# Editing a minibinder against the ribonuclease VapC

The site on bacterial VapC posed a mixed chemical problem: its helices presented leucine, isoleucine and valine side chains close to arginines and lysines, beside a largely polar loop. A binder had to cover the nonpolar surface while accommodating those charges and hydrogen-bonding groups.

Target sequence: MSSQSSRKDLAALPPARRVFIDANIFIYHFTQTPLSAPSTAFLRRVEAGDIQGITSVVVLAEVAHRLMVLEAISTFAFASRMAVRQLKEHPALVQQLAHYKVATEKIPAFHVAIEPVTPAHLQTAQILSATHGLLTNDSLTAAVMQTLALTDLASNDADFSRVPGLTIWQPQP

Starting binder sequence: DDDDDDDDDEDWLDELLSLSFPKPTPEELEELMKKGNVTLVRDSKGKPYYLILIRTDDGIKIYPVPAD

Predicted complex (target, then binder):
Amino acid sequence: MSSQSSRKDLAALPPARRVFIDANIFIYHFTQTPLSAPSTAFLRRVEAGDIQGITSVVVLAEVAHRLMVLEAISTFAFASRMAVRQLKEHPALVQQLAHYKVATEKIPAFHVAIEPVTPAHLQTAQILSATHGLLTNDSLTAAVMQTLALTDLASNDADFSRVPGLTIWQPQP
Amino acid sequence: DDDDDDDDDEDWLDELLSLSFPKPTPEELEELMKKGNVTLVRDSKGKPYYLILIRTDDGIKIYPVPAD
Repeated sequence: MSSQSSRKDLAALPPARRVFIDANIFIYHFTQTPLSAPSTAFLRRVEAGDIQGITSVVVLAEVAHRLMVLEAISTFAFASRMAVRQLKEHPALVQQLAHYKVATEKIPAFHVAIEPVTPAHLQTAQILSATHGLLTNDSLTAAVMQTLALTDLASNDADFSRVPGLTIWQPQP
Repeated sequence: DDDDDDDDDEDWLDELLSLSFPKPTPEELEELMKKGNVTLVRDSKGKPYYLILIRTDDGIKIYPVPAD
């Protein structure tokens, strides 16, 4: 019934913590929603060295994918549910997109450490999926965190509450 | 149709649209629409939003605005 993880306000994250940063925090930075300001403020603390931010190349690929889809919807006026199919069917349209790349390339400017992902991480992730019911990309995030002995996660994804021992720092409007 | 069931991408987009600010004033909306590329989108329940993409120094800023 109850989770052994805890959820806390991202704005209250103490200084000097090592924090894994999930894709949605970066996405909120590139949007204008009530979660954008707290996510951007957190990333500025990482940039300033107040918090040690860590992510993985799999997270960055997820960010790039989501920004590509958003740029495509806007550029080509796709119905949102059709955007991925249209890009798959028309690779020349992918070649016209550019702004998602500029945005993704700015993520290292926050001084976020980007972790490699290994076959051993995937083996650990499969165990975490079997144990906690996480989908593959979330379990891979948990596996990278476990390897680095990280317990602090910046994310709005409630599914990570299934992993005991994590503190989940959520952006609040 | 098999090609129509790419649900993973719709889930995160629905979530993002649900996080939009309340509808801005007409003056604010007009200024936003001048700054960016505006597309009408609908979430999985049919609710309409303007999705405004503004080019920035960091690449893009994406502004979902309720259209109803």

The 68-residue binder met this site with an acidic helix, three strands and several loops. Each mutant was built from, and compared with, the working design, the best one found up to that point. All structures and outcomes were predicted by computation, and none was checked by experiment.

## D58Y

With D58Y, the complex was predicted to form less readily. The binder's loop aspartate had only grazed the target near H29 and K106. Tyrosine rested against K106 but removed a negative charge beside that lysine, a plausible reason for the loss. The edit was dropped.

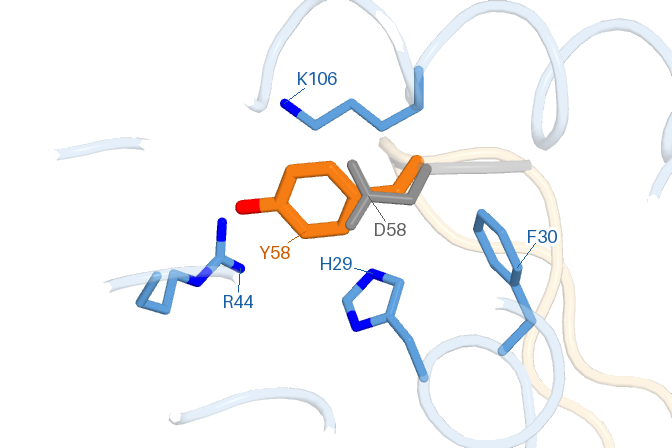
D58Y is shown with the old side chain in gray, the new one in orange, and target residues H29, F30, R44 and K106 in blue. Each close-up shows one of several predicted models, with close polar atoms joined by dashes; a bond that most other predictions lack is treated as absent in the text.

## D3K, L19E and K61F

The predicted outcome of D3K, L19E and K61F was a large loss of binding, and they were discarded. Binder L19 had covered target Y28, T33 and L35, whereas glutamate kept only L35. Phenylalanine at 61 reached target F30 but gave up hydrogen bonds to the backbone of H29 and T31. Position 3 lost only a faint contact. The damage could not be assigned to one edit.

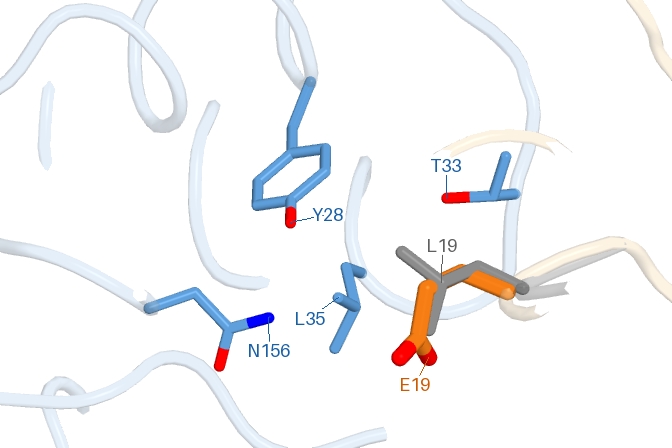
L19E is shown with target Y28, T33, L35 and N156.

## D58E and I60M

The predicted effect of D58E and I60M was stronger binding. Glutamate, one carbon longer than aspartate, formed salt bridges with target R44 and K106 and hydrogen bonds with H29 and the A103 backbone. Methionine kept isoleucine's contacts with target L67 and H99 and added E71 and Y100. Greater reach may have helped at either position. This mutant became the working design.

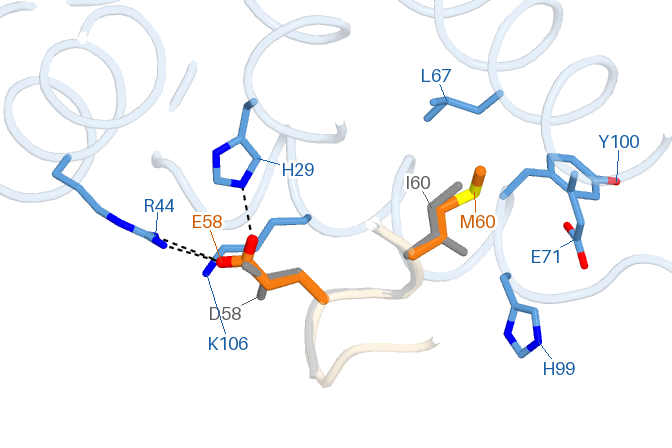
D58E and I60M are shown with target H29, R44, L67, H99, Y100 and K106.

## D9F

D9F was predicted to leave the binder holding the target more tightly, and it was carried forward. The aspartate in the binder's helix had hydrogen-bonded to target H65 and touched V84. Phenylalanine lost that bond but lay against V69, I73 and V84, a nonpolar patch that apparently suited a ring better than a carboxylate.

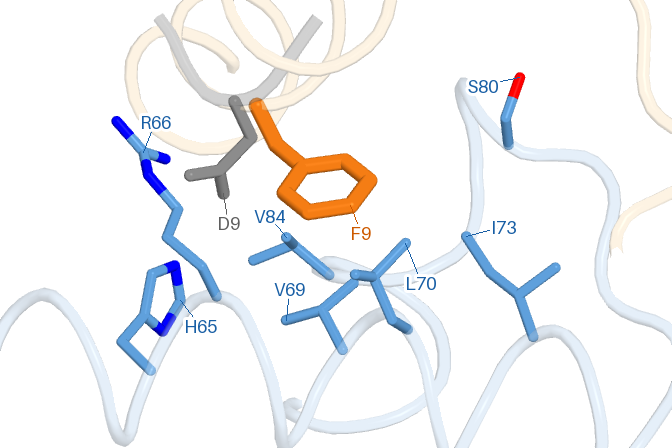
D9F is shown with target H65, V69, I73 and V84.

## F9E

When F9E was tried, modelled binding dropped. Glutamate restored the hydrogen bond to target H65 but left V69 and I73. Both acids had now fared worse than phenylalanine, suggesting that covering the patch mattered more than that bond. Binder F9 stayed.

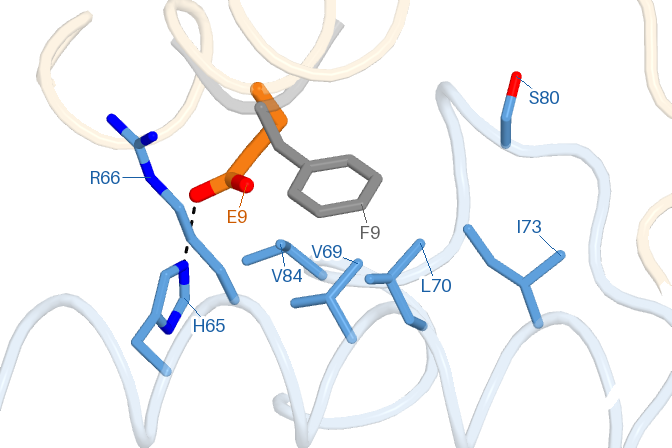
F9E is shown with target H65, V69, I73 and V84.

## L19M, P22F and N37S

After L19M, P22F and N37S, the binder was expected to bind as before. Methionine preserved leucine's contacts with target Y28, T33 and L35. The new phenylalanine reached target Q32 and the serine met S74, but binder F21 slipped off Q32 and T33, perhaps offsetting these gains. None was kept.

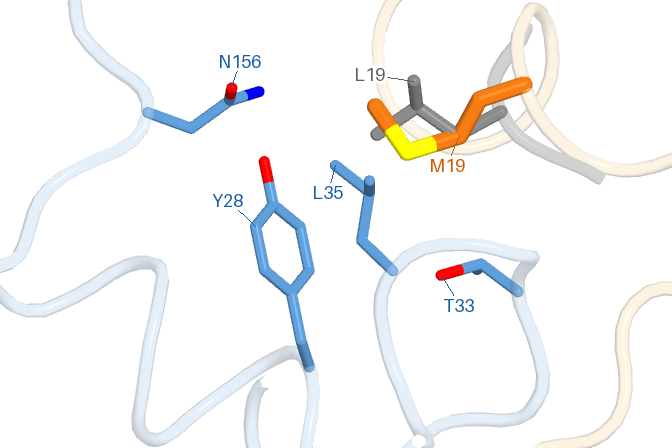
L19M is shown with target Y28, T33, L35 and N156.

## D5E, N37S and R55P

With D5E, N37S and R55P, the complex was expected to form about as readily. Glutamate maintained the salt bridge to target K88, serine settled against S74, and proline touched H99 as arginine had. The main partners were retained, and the working design stood.

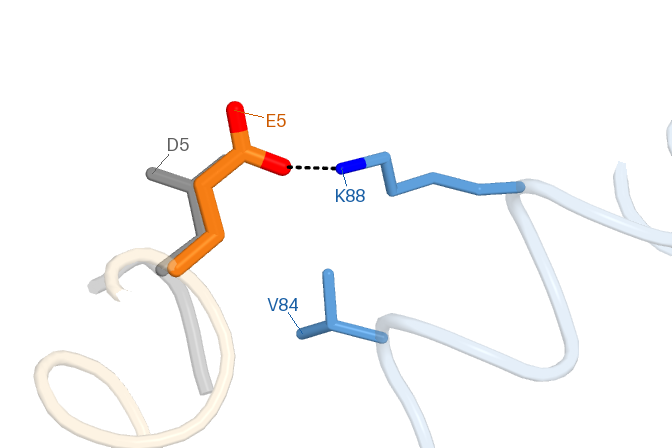
D5E is shown with target V84 and K88.

## D8W, L13M and V41I

The computed outcome of D8W, L13M and V41I was a large loss of binding. Tryptophan removed the salt bridge from binder D8 to target R66 and found no stable partner. Methionine gained contact with target L70 and S80, while isoleucine at 41 left S80. The lost charge pair was a plausible cause, though it was not isolated. All three were dropped.

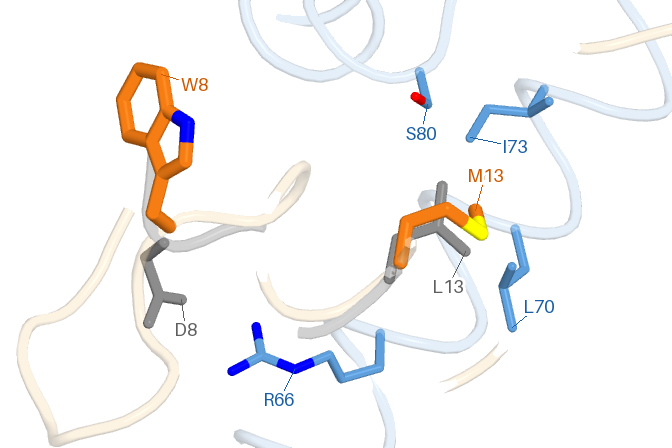
D8W and L13M are shown with target R66, L70, I73 and S80.

## I62N

The predicted effect of I62N was weaker binding. Binder I62 had leaned on target L70 while its backbone paired with F30 and Q32. Asparagine still touched L70 and added a hydrogen bond to S74, but lost the F30 pairing. A polar amide was probably a poorer neighbor for leucine, and I62 was retained.

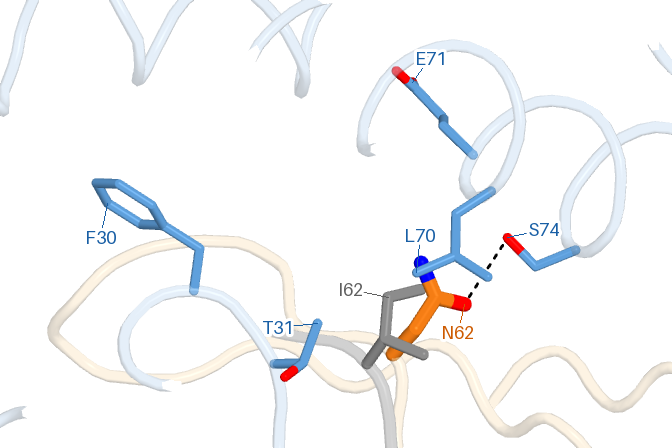
I62N is shown with target F30, T31, L70 and S74.

## F21Q, I54V and P64F

F21Q, I54V and P64F were predicted to make the binder grip the target more tightly. Glutamine surrendered most of the old ring's contact with target Q32, T33 and P34. At 64, where proline had touched T33, phenylalanine reached target T31 and L70. Position 54 had no stable contact either way. Covering L70 may have helped, but the edits were assessed only together. This mutant became the working design.

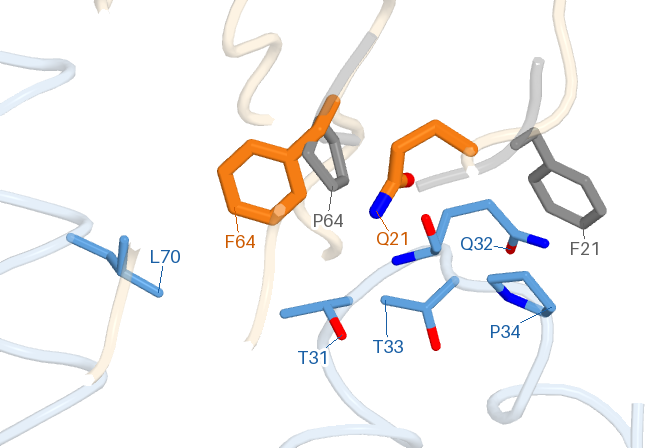
F21Q and P64F are shown with target T31, Q32, T33, P34 and L70.

## D5A, L19E and F64I

When D5A, L19E and F64I were tried, modelled binding fell sharply. Alanine lost the salt bridge to target K88, glutamate lost Y28, and isoleucine no longer reached T31 or L70. L19E had now appeared in two large losses, consistent with a poor fit for charge there, but never alone. The mutant was discarded.

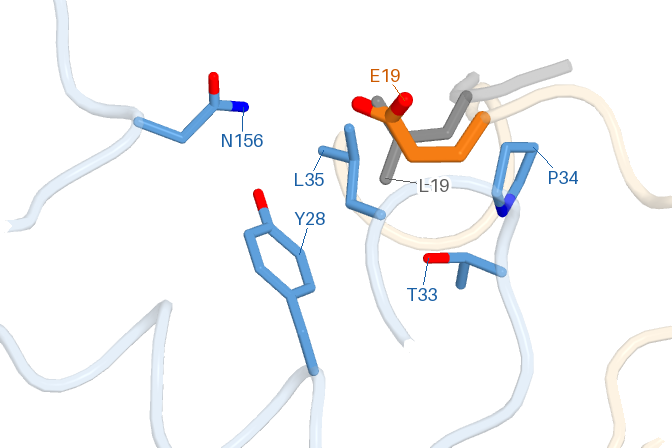
L19E is shown with target Y28, T33, P34 and L35.

## L19M, T39A and L53V

After L19M, T39A and L53V, the binder was expected to bind much as before. Methionine held target Y28 and L35. Alanine lost a hydrogen bond to the target's S74 backbone but touched I73, and valine kept S74 while leaving E71. New contacts from binder E10 to target S80 and R81 may have compensated. The edits were not adopted.

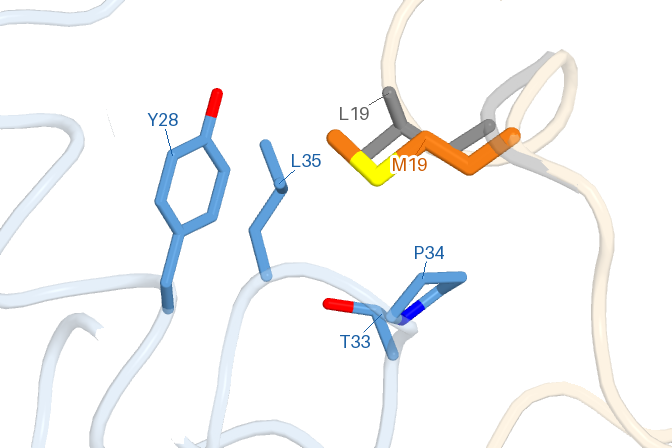
L19M is shown with target Y28, T33, P34 and L35.

## D3S

With D3S, the complex was predicted to form about as readily. Serine gave up a salt bridge to target R85, which suggested that this pairing near the binder's terminus contributed little. D3 stayed.

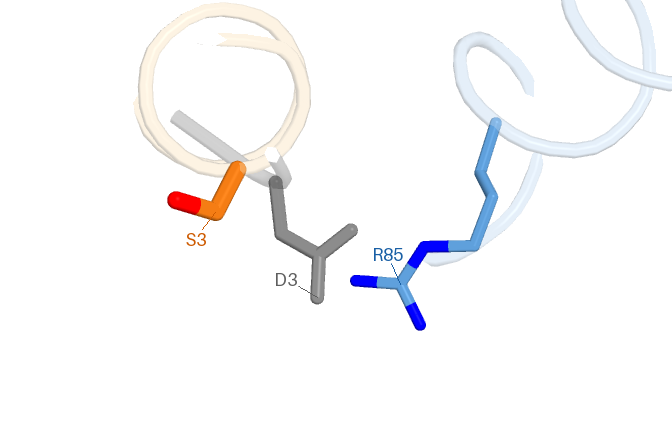
D3S is shown with target R85.

## D2E

The predicted outcome of D2E was no real change in binding. Aspartate had only brushed target K88, and glutamate had no lasting partner, so the position appeared peripheral. The edit was not kept.

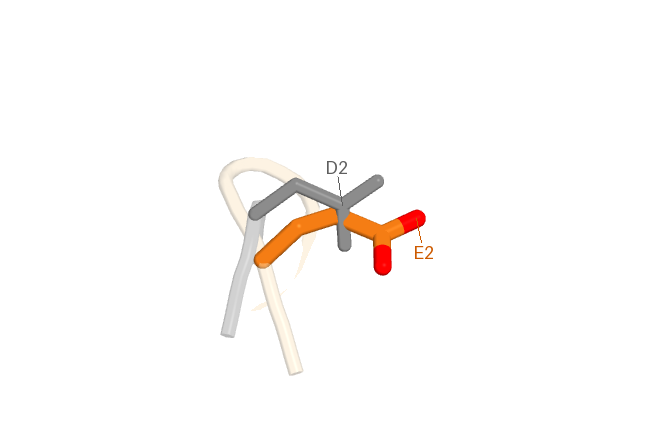
D2E is shown with no target residue near enough to draw.

## W12F, Q21D and P22F

W12F, Q21D and P22F made predicted binding neither stronger nor weaker. Phenylalanine at 12 met the same target residues as tryptophan, I27, R66 and L70, so a smaller ring seemed sufficient. Binder D21 and F22 touched target P34 and Q32, respectively, without net benefit. The working design stood.

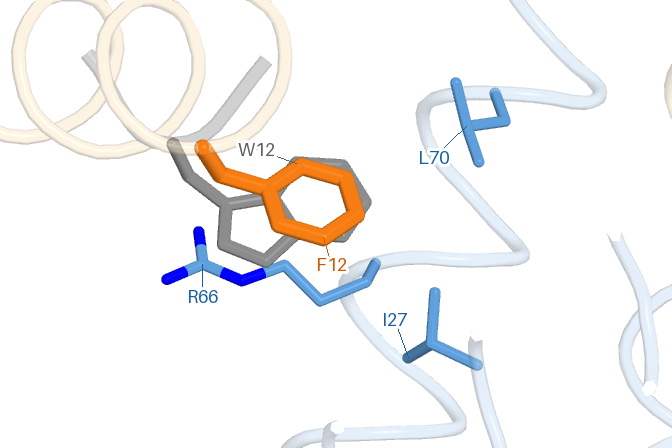
W12F is shown with target I27, R66 and L70.

## L19M

L19M alone was expected to leave the binder holding the target just as tightly. Methionine covered target Y28, T33 and L35 as leucine had, indicating that either nonpolar chain served. Leucine was retained.

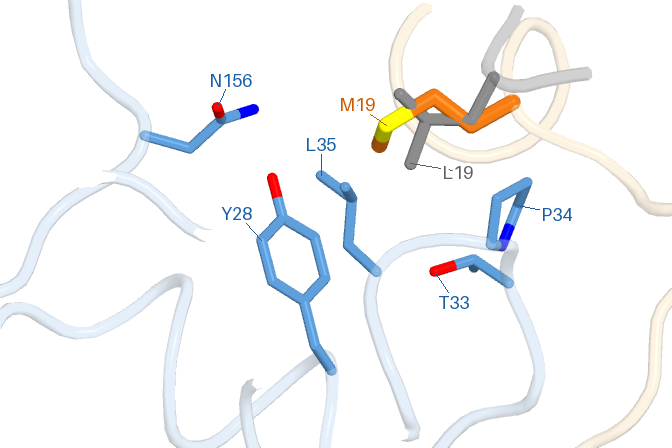
L19M is shown with target Y28, T33, P34 and L35.

## L51Y

When L51Y was tried, modelled binding dropped steeply. Tyrosine kept leucine's contacts with target I73 and S74 and added L70, while binder K61 lost its packing against target T31. These changes did not explain so large a loss, although the bulkier ring may have crowded the interface. The edit was dropped.

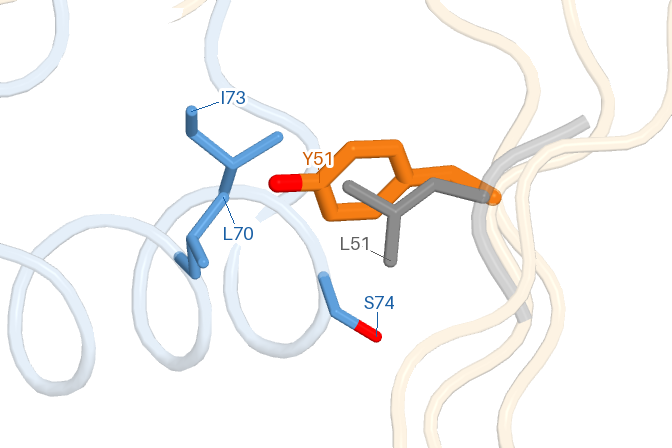
L51Y is shown with target L70, I73 and S74.

## The best design

The best design carried D9F, F21Q, I54V, D58E, I60M and P64F. It was predicted to bind far better than the starting binder, with a confidently modelled interface.

Final binder sequence: DDDDDDDDFEDWLDELLSLSQPKPTPEELEELMKKGNVTLVRDSKGKPYYLILVRTDEGMKIYFVPAD

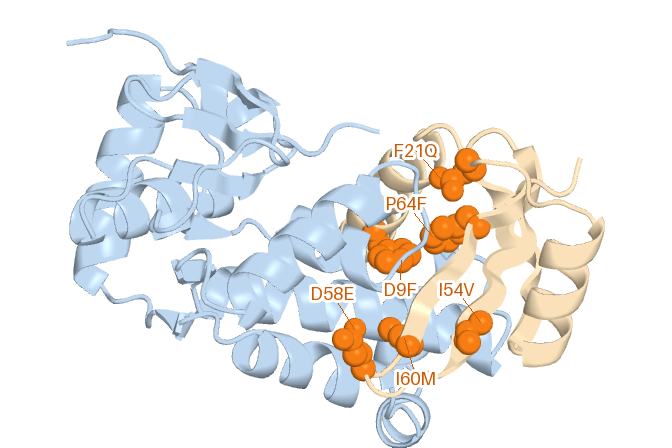
The final complex is shown with the target in pale blue, the binder in pale orange, and side chains that differ from the start as orange spheres.

## What the predictions favored

The predictions favored nonpolar cover for target V69, L70 and I73. The clearest preferences at binder positions were phenylalanine over an acid at 9, isoleucine over asparagine at 62, and leucine over tyrosine at 51. Either tryptophan or phenylalanine served at 12, and either leucine or methionine at 19, beside target Y28 and L35. Binder M60, against target L67 and Y100, and F64, against T31 and L70, belonged to favorable combinations.

Around this core, the favored design paired binder acids at 5, 8 and 58 with target K88, R66 and R44/K106, respectively, and binder K61 and I62 hydrogen-bonded to the target backbone from H29 to Q32. Binder positions 2 and 3 appeared to matter little.

The predictions argued against an acid at 9, asparagine at 62, and tyrosine at 51 or 58. With less certainty, because the edits came in groups, they also disfavored glutamate at 19, replacing K61 or F64, and removing the acids at 5 and 8.